The target is a DUF4440 domain-containing protein from Streptomyces. The site is a glutamate-rich helix with exposed hydrophobic residues, together with nearby strands and an N-terminal loop.

Target sequence: MTHSPTLPPAATPGEAPTVELAEAAWLEAMTAGPDPMRPLLHPECVVVHSPVGRIDGVDAFLEHTARMGRITEIEAFDVTVQRFDGVAIVSCLQEMHIVYIPDATPFVVQAAVTRVWVPDGDGWLLAHMQLARRQPPG

The starting binder was a nanobody of 116 residues: QVQLQESGGGLVQAGGSLRLSCVASGRTEFISLMVWFRQAPGKERKFVAAIFKRTLLYAESVKGRFTISRDNAKNTVHLQMNSLKPEDTAVYYCHSRDFGRGGEYWGKGTQVTVSS

Co-folded model of the target and the binder:
């Protein structure tokens, strides 16, 4: 492949030298919206969106996020990071607060999440994410 | 501009404890991420722990021994370090990022020395 990717220079992802910082950048970007999310995504990123029943590439995922509403708060907990040759796998529980467009209806998504990060220069790009709806114990 | 100032370093015996603090001052309203890094002589800086809002992240080598916490009223982040080992010897740096404007901020560092 001789042509350059269409991605902008990786100012934010290239400045996250550990996968833990990439995770923090991702959570911030989710509350900021699709434009800040795009530089964190590998061009071939795949999102397995189990509750929606879709397997999305980058563009489809970001269009869905833009139409869905605004994420007002997100917390990750029980975070585990596994490191293998050339890849990091983050597993966590996640609580995400959404205000849906246009009715401003509040909604809380409870999920178990896997995010797979790959190195890119001095930083990390998100290459794969799966969300599975969970029912908290109790 | 944001200024970060670490304190609480020192010399401690293996198995002991220290509590580091990092006070942020200046235009701190855009700072939601606070990070501890450490650097042993001649080595690269390595991630230790981060706090992002209520999300806590730890390097595997410090899980269960170190605890990061934040006092938003004082713009201060703490690193409680228990069960210290000689390999924890390093200069500990406080770090923050302004995700909106892309700025990076580093403290001057505080030395932690753990004797065997």
């Amino acid at each position: 492949m001789t042509h350059s990717p269409t991605l902008p220079p990786a100012a934010t992802p290239g400045e996250a030298p550990t996968v833990e910082l990439a995770e923090a950048a991702w959570l911030e970007a989710m509350t900021a919206g699709p434009d800040p999310m795009r530089p964190l995504l590998h061009p071939e990123c795949v999102v397995v969106h189990s509750p929606v029943g879709r397997i999305d590439g980058v563009d489809a995922f970001l269009e869905h996020t833009a139409r869905m509403g605004r994420i007002t708060e997100i917390e990750a907990f029980d975070v585990t990071v596994q490191r293998f040759d050339g890849v990091a796998i983050v597993s966590c529980l996640q609580e995400m607060h959404i205000v849906y467009i246009p009715d401003a209806t509040p909604f809380v998504v409870q999920a178990a999440v896997t995010r797979v990060w790959v190195p890119d220069g001095d930083g990390w790009l998100l290459a794969h994410m799966q969300l599975a709806r969970r029912q908290p114990p109790g | 501009q944001v200024q970060l100032q670490e304190s609480g370093g020192g010399l401690v015996q293996a198995g002991g404890s220290l509590r580091l603090s990092c006070v942020a001052s200046g235009r701190t309203e855009f700072i939601s991420l606070m990070v501890w890094f450490r650097q042993a002589p001649g080595k690269e800086r390595k991630f230790v722990a981060a706090i992002f809002k209520r999300t806590l992240l730890y390097a595997e080598s410090v899980k269960g021994r170190f605890t990061i916490s934040r006092d938003n009223a004082k713009n201060t982040v703490h690193l409680q370090m228990n069960s210290l080992k000689p390999e924890d010897t390093a200069v500990y740096y406080c770090h923050s990022r302004d995700f909106g404007r892309g700025g990076e901020y580093w403290g001057k560092g505080t030395q932690v020395t753990v004797s065997s």

Numbering runs sequentially along each chain and follows no antibody scheme. All structures and binding effects here were computed, not measured. Every substitution was in the binder, and each mutant was built on the current lead, initially the starting design.

## Mutant 1: Phe99Arg

Phe99 in CDR3 lay against target Ala24, Ala25 and Glu28. With Phe99Arg, predicted binding was essentially unchanged, and the current lead stayed.

The pose shifted, with arginine touching target Glu28 and hydrogen bonding to Thr31, while binder Lys53 lost its salt bridge to Glu28. Gains and losses plausibly cancelled.

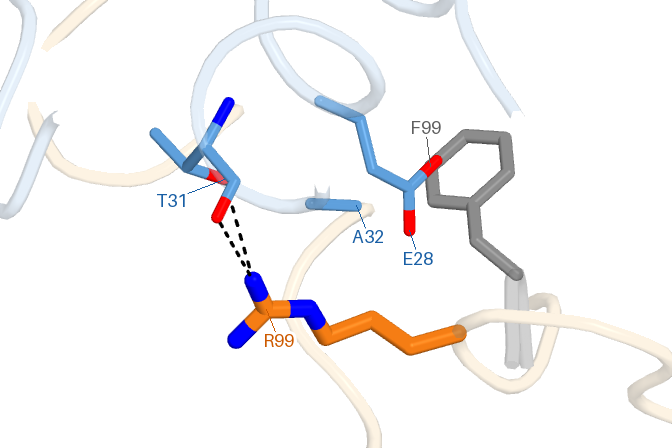
Phe99Arg near target Glu28 and Thr31, with the old binder laid onto the new pose, the old side chain gray, the new one orange and target residues blue. Throughout, dashed lines are the polar contacts of just the one model drawn; the text counts only contacts that most of the models share.

## Mutant 2: Thr55Trp

Thr55 in CDR2 touched target Leu27 and Ala76 and hydrogen bonded to the Ala76 backbone. Thr55Trp gave a much looser predicted binder than the current lead.

No reliable binding mode emerged. Tryptophan was probably too bulky for this spot between helix and strand, and it lacks threonine's hydroxyl.

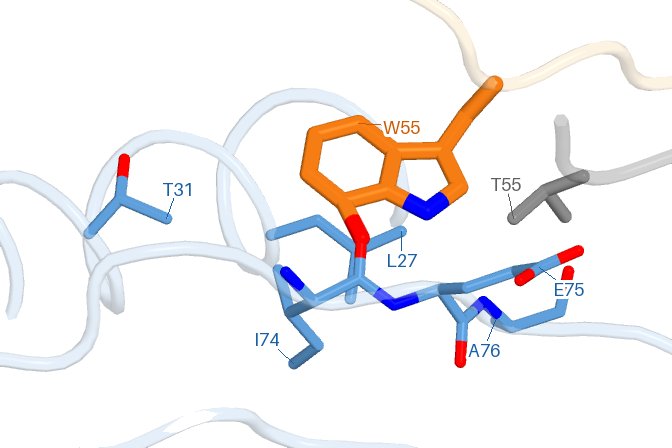
Thr55Trp among target Leu27, Thr31, Ile74 and Ala76.

## Mutant 3: Thr55Ile + Phe99Ile

Isoleucine replaced both Thr55, beside target Leu27 and Ala76, and Phe99, on the target helix. The prediction was a severe impairment.

The binder could not be placed with confidence. Isoleucine keeps threonine's branching without its hydroxyl, which may have mattered, but this pair alone could not assign blame.

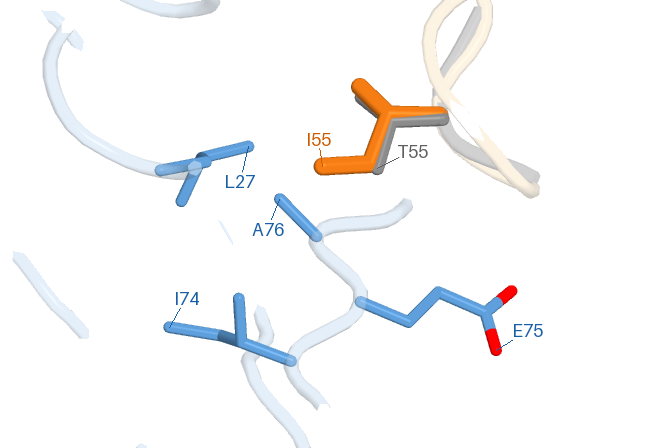
Thr55Ile laid onto the earlier pose, near target Leu27, Ile74 and Ala76.

## Mutant 4: Arg97Tyr + Phe99Leu

In CDR3, Arg97 formed a salt bridge with target Glu15, and Phe99 covered target Ala24, Ala25 and Glu28. With Arg97Tyr + Phe99Leu, modelled binding deteriorated sharply.

There was no dependable complex to inspect. Losing a positive charge against an acidic surface is one possible cause, though Arg97Tyr was not tested alone.

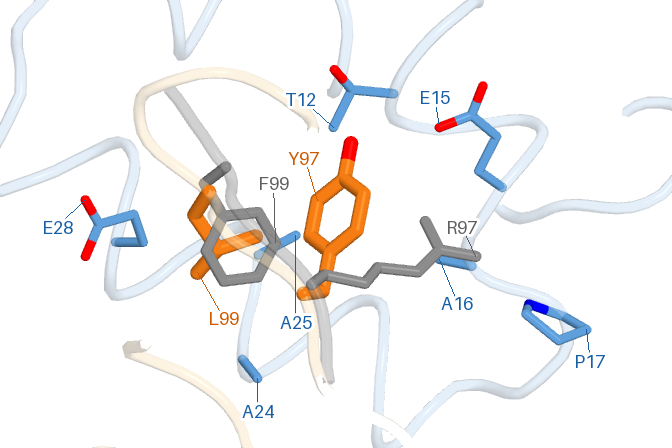
Arg97Tyr + Phe99Leu laid onto the earlier pose, near target Glu15, Ala24, Ala25 and Glu28.

## Mutant 5: Arg54Phe + Phe99Tyr

Arg54 in CDR2 paired with target Glu73 and Glu75, while Phe99 rested on the helix. The Arg54Phe + Phe99Tyr mutant was predicted to bind far more loosely than the current lead.

Its placement was uncertain. Phenylalanine cannot form salt bridges, and tyrosine adds a hydroxyl near the target's alanines, so either could have contributed.

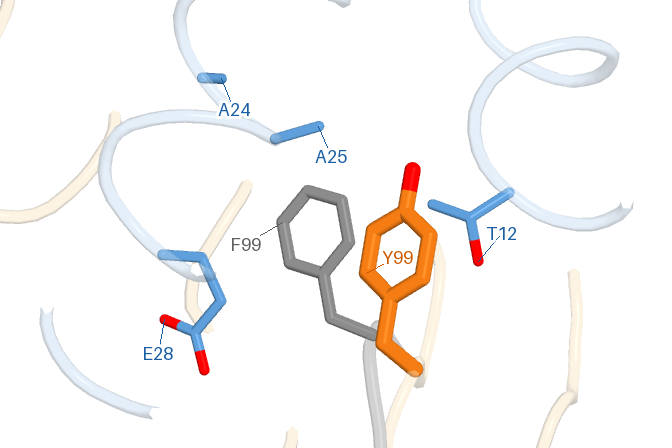
Phe99Tyr laid onto the earlier pose, near target Ala24, Ala25 and Glu28.

## Mutant 6: Leu33Arg + Arg54Glu

Leu33 in CDR1 touched target Ala24, and Arg54 faced the strand glutamates. For Leu33Arg + Arg54Glu, a large loss of binding was predicted.

No convincing pose was found. Glutamate at 54 would likely repel target Glu73 and Glu75, and arginine at 33 would bring charge into a nonpolar contact.

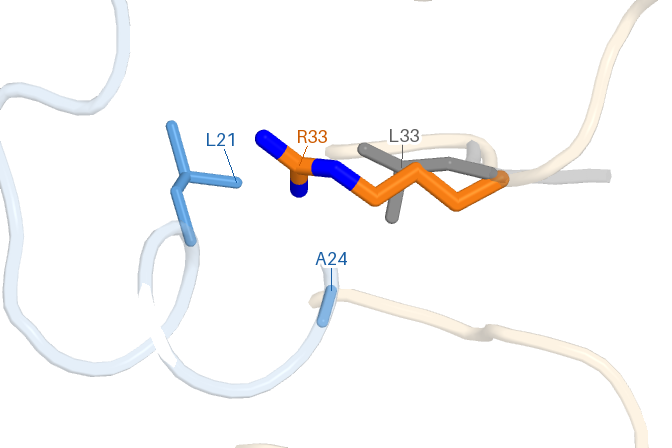
Leu33Arg laid onto the earlier pose, near target Leu21 and Ala24.

## Mutant 7: Leu57Trp

Leu57 in CDR2 sat against target Glu20 and Val79. With Leu57Trp, predicted binding improved, and this mutant became the current lead.

In a shifted pose, tryptophan spread over target Glu20, Glu23, Ala24 and Leu27 but left Val79, and binder Phe47 came away from target Thr18. Broader coverage of the helix apparently outweighed those losses.

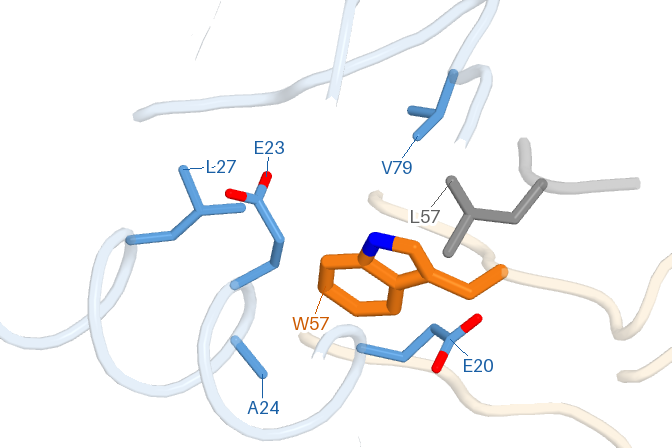
Leu57Trp with target Glu20, Glu23, Ala24, Leu27 and Val79.

## Mutant 8: Glu104Leu

In the current lead, Glu104 of CDR3 only grazed target Ala11. Glu104Leu produced a far weaker predicted binder and was dropped.

The complex had no trustworthy arrangement, and so slight a contact does not explain the loss. The glutamate may have supported the shape of CDR3.

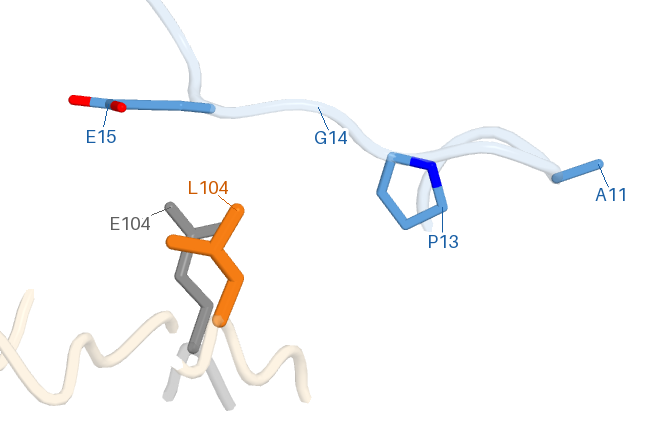
Glu104Leu near target Ala11, Pro13 and Glu15.

## Mutant 9: Trp57His

Trp57His put a smaller ring where tryptophan covered target Glu20, Glu23, Ala24 and Leu27. The computed result was a major impairment.

No clear pose remained. Histidine is more polar than leucine or tryptophan and probably offered too little hydrophobic surface.

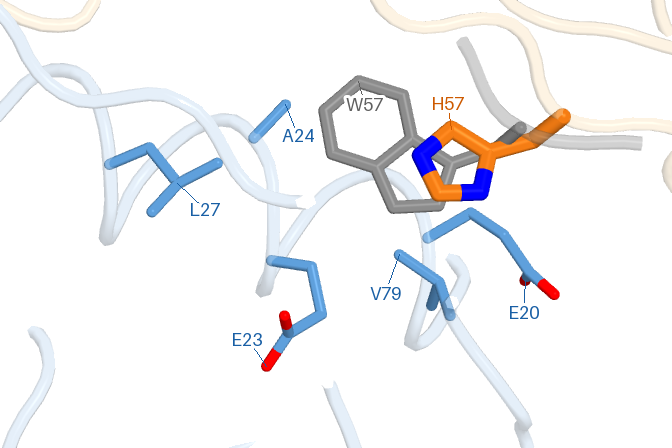
Trp57His with target Glu20, Glu23, Ala24 and Leu27.

## Mutant 10: Trp57Tyr

Trp57Tyr placed another smaller ring on the same stretch of helix. Predicted binding improved greatly, making this the current lead.

Tyrosine kept target Glu20 and Glu23 and recovered Val79. As the pose shifted, binder Val35 and Phe47 gained contact with target Leu21, and Phe47 regained Thr18, although binder Leu33 left Ala24. Tyrosine may have supplied more surface than leucine while letting its neighbours seat better than tryptophan did.

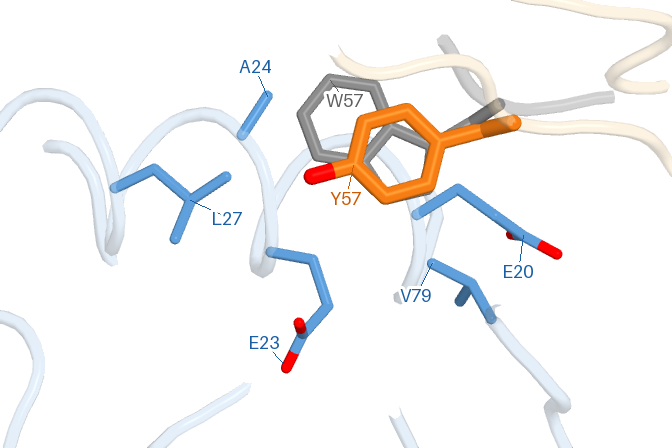
Trp57Tyr with target Glu20, Glu23, Ala24 and Val79.

## Mutant 11: Phe52Trp + Lys53Arg

In CDR2, Phe52 contacted target Ala24, Leu27 and Glu28, and Lys53 formed a salt bridge with Glu28. Phe52Trp + Lys53Arg gave a tighter predicted binder, and both substitutions joined Tyr57 in the current lead.

Trp52 kept the old contacts, reached target Thr31 and Ile74, and hydrogen bonded to Glu28. Arg53 now paired with target Glu73 and hydrogen bonded to Thr31 and the Thr72 backbone. The pose moved too: binder Ser32 hydrogen bonded to target Glu28, binder Trp106 met target Pro8, and binder Phe47 left Leu21. Spanning helix and strand probably helped, but neither substitution can be credited alone.

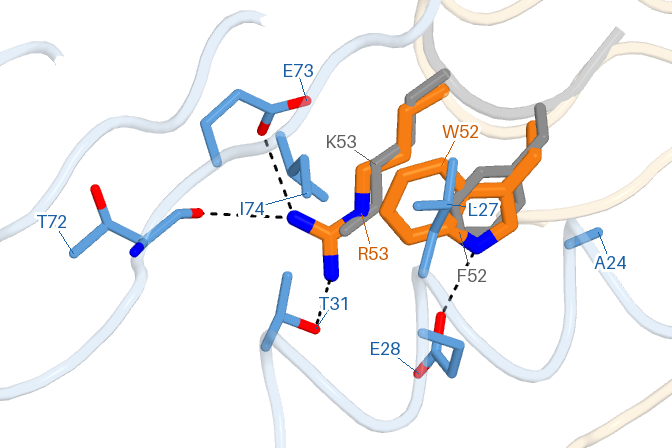
Phe52Trp + Lys53Arg with target Glu28, Thr31, Thr72, Glu73 and Ile74.

## Mutant 12: Glu104Pro

By now, binder Glu104 had no consistent target contact. For Glu104Pro, the prediction was weaker binding, so glutamate stayed.

Proline merely brushed target Thr6, which does not account for the result. As with leucine here, an effect on CDR3 conformation is possible.

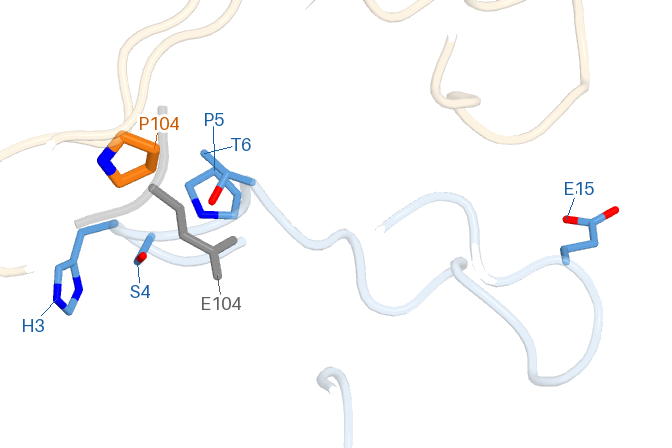
Glu104Pro near target Pro5, Thr6 and Glu15.

## Mutant 13: Thr55Ile

Binder Thr55 still touched target Leu27 and Ala76 and bonded to the latter's backbone. With Thr55Ile alone, computed binding fell steeply.

No credible pose was obtained. Since both isoleucine and tryptophan fared badly, this position probably needs a small side chain able to hydrogen bond.

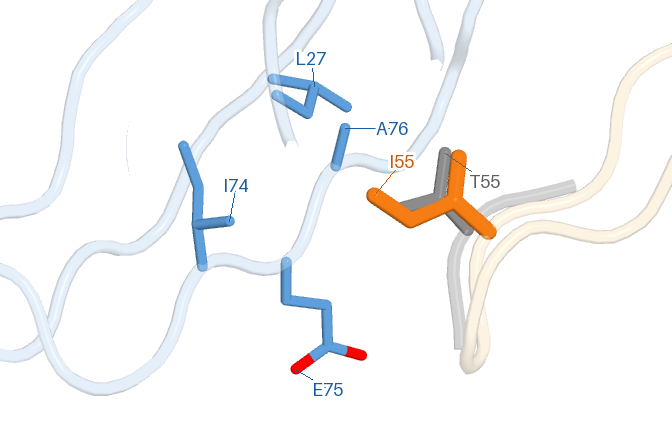
Thr55Ile with target Leu27, Ile74, Glu75 and Ala76.

## Mutant 14: Ser32Leu + Leu33Gly

In CDR1, Ser32 hydrogen bonded to target Glu28, and Leu33 now leaned on target Leu21. Ser32Leu + Leu33Gly was expected to bind much more loosely than the current lead.

The binding mode was unresolved. The pair removed both a hydroxyl and a hydrophobic side chain, and glycine may also have loosened the loop.

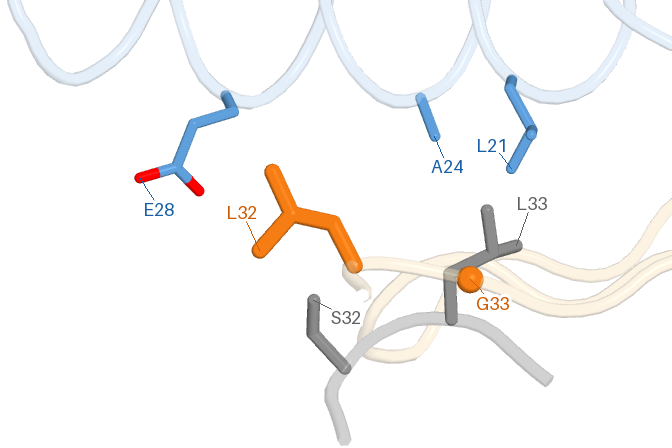
Ser32Leu + Leu33Gly near target Leu21, Ala24 and Glu28.

## Mutant 15: Leu33Arg

Leu33Arg, this time alone, replaced the leucine resting on target Leu21. A heavy loss of binding was predicted.

The binder found no well-defined position. Although the site is acidic overall, this patch is nonpolar and probably could not accommodate a charge.

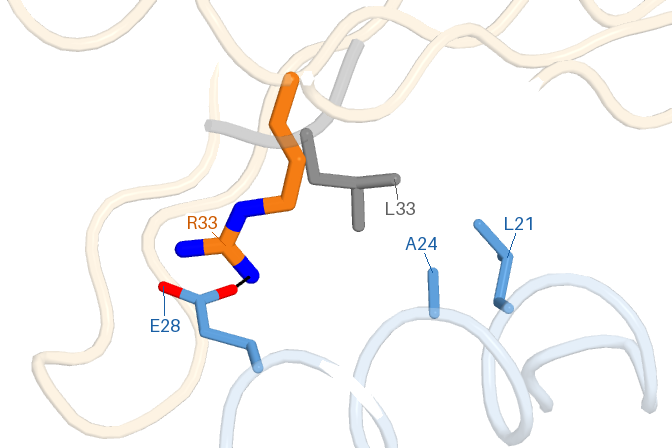
Leu33Arg near target Leu21, Ala24 and Glu28.

## Mutant 16: Phe99Leu

Binder Phe99 lay against target Ala25 and Glu28. With Phe99Leu, predicted binding held about level, and the current lead kept phenylalanine.

Leucine touched target Ala24, Ala25 and Glu28, suggesting that a ring was not essential. Elsewhere, binder Ser32 lost its hydrogen bond, and binder Arg53 and Trp106 lost packing against target Thr31 and Pro8, respectively. This tolerance casts suspicion on Arg97Tyr in mutant 4, although the background differed.

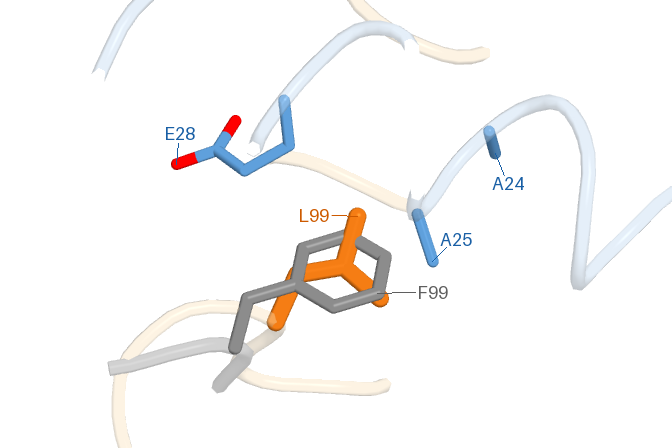
Phe99Leu with target Ala24, Ala25 and Glu28.

## What the predictions favor

The best design carried Phe52Trp + Lys53Arg + Leu57Tyr and was predicted, with a confident interface, to bind far better than the start.

Final sequence: QVQLQESGGGLVQAGGSLRLSCVASGRTEFISLMVWFRQAPGKERKFVAAIWRRTLYYAESVKGRFTISRDNAKNTVHLQMNSLKPEDTAVYYCHSRDFGRGGEYWGKGTQVTVSS

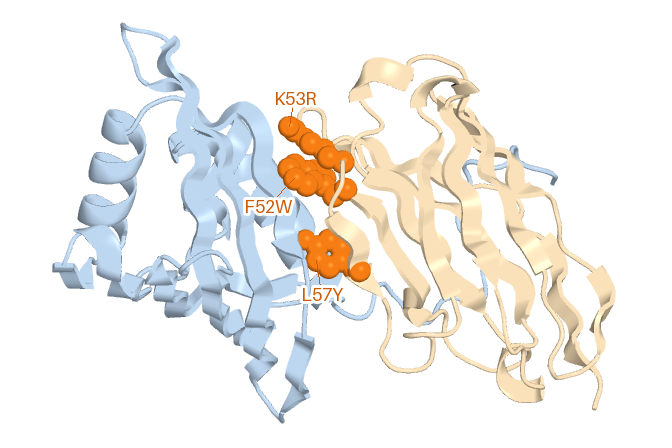
The final complex, with the target pale blue, the binder pale orange and the side chains that differ from the start as orange spheres.

The predictions favored an interface centred on CDR2. Tyrosine was the best residue tried at 57, lying across target Glu20, Glu23, Ala24 and Val79. Tryptophan at 52 and arginine at 53 together linked helix and strand, small polar Thr55 bonded to the target Ala76 backbone, and Arg54 paired with target Glu75. Alongside, hydrophobic binder residues Leu33, Val35 and Phe37 gathered around target Leu21, while the framework also met the N-terminal loop. Position 99 was more permissive, accepting arginine or leucine without predicted gain.

The same predictions argued against larger hydrophobic residues at 55, histidine at 57 and arginine at 33. Removing Arg54 or Arg97 also looked risky, though that evidence came only from double mutants. Leucine and proline were both disfavored in place of Glu104, so a residue with little target contact should not be assumed free to change.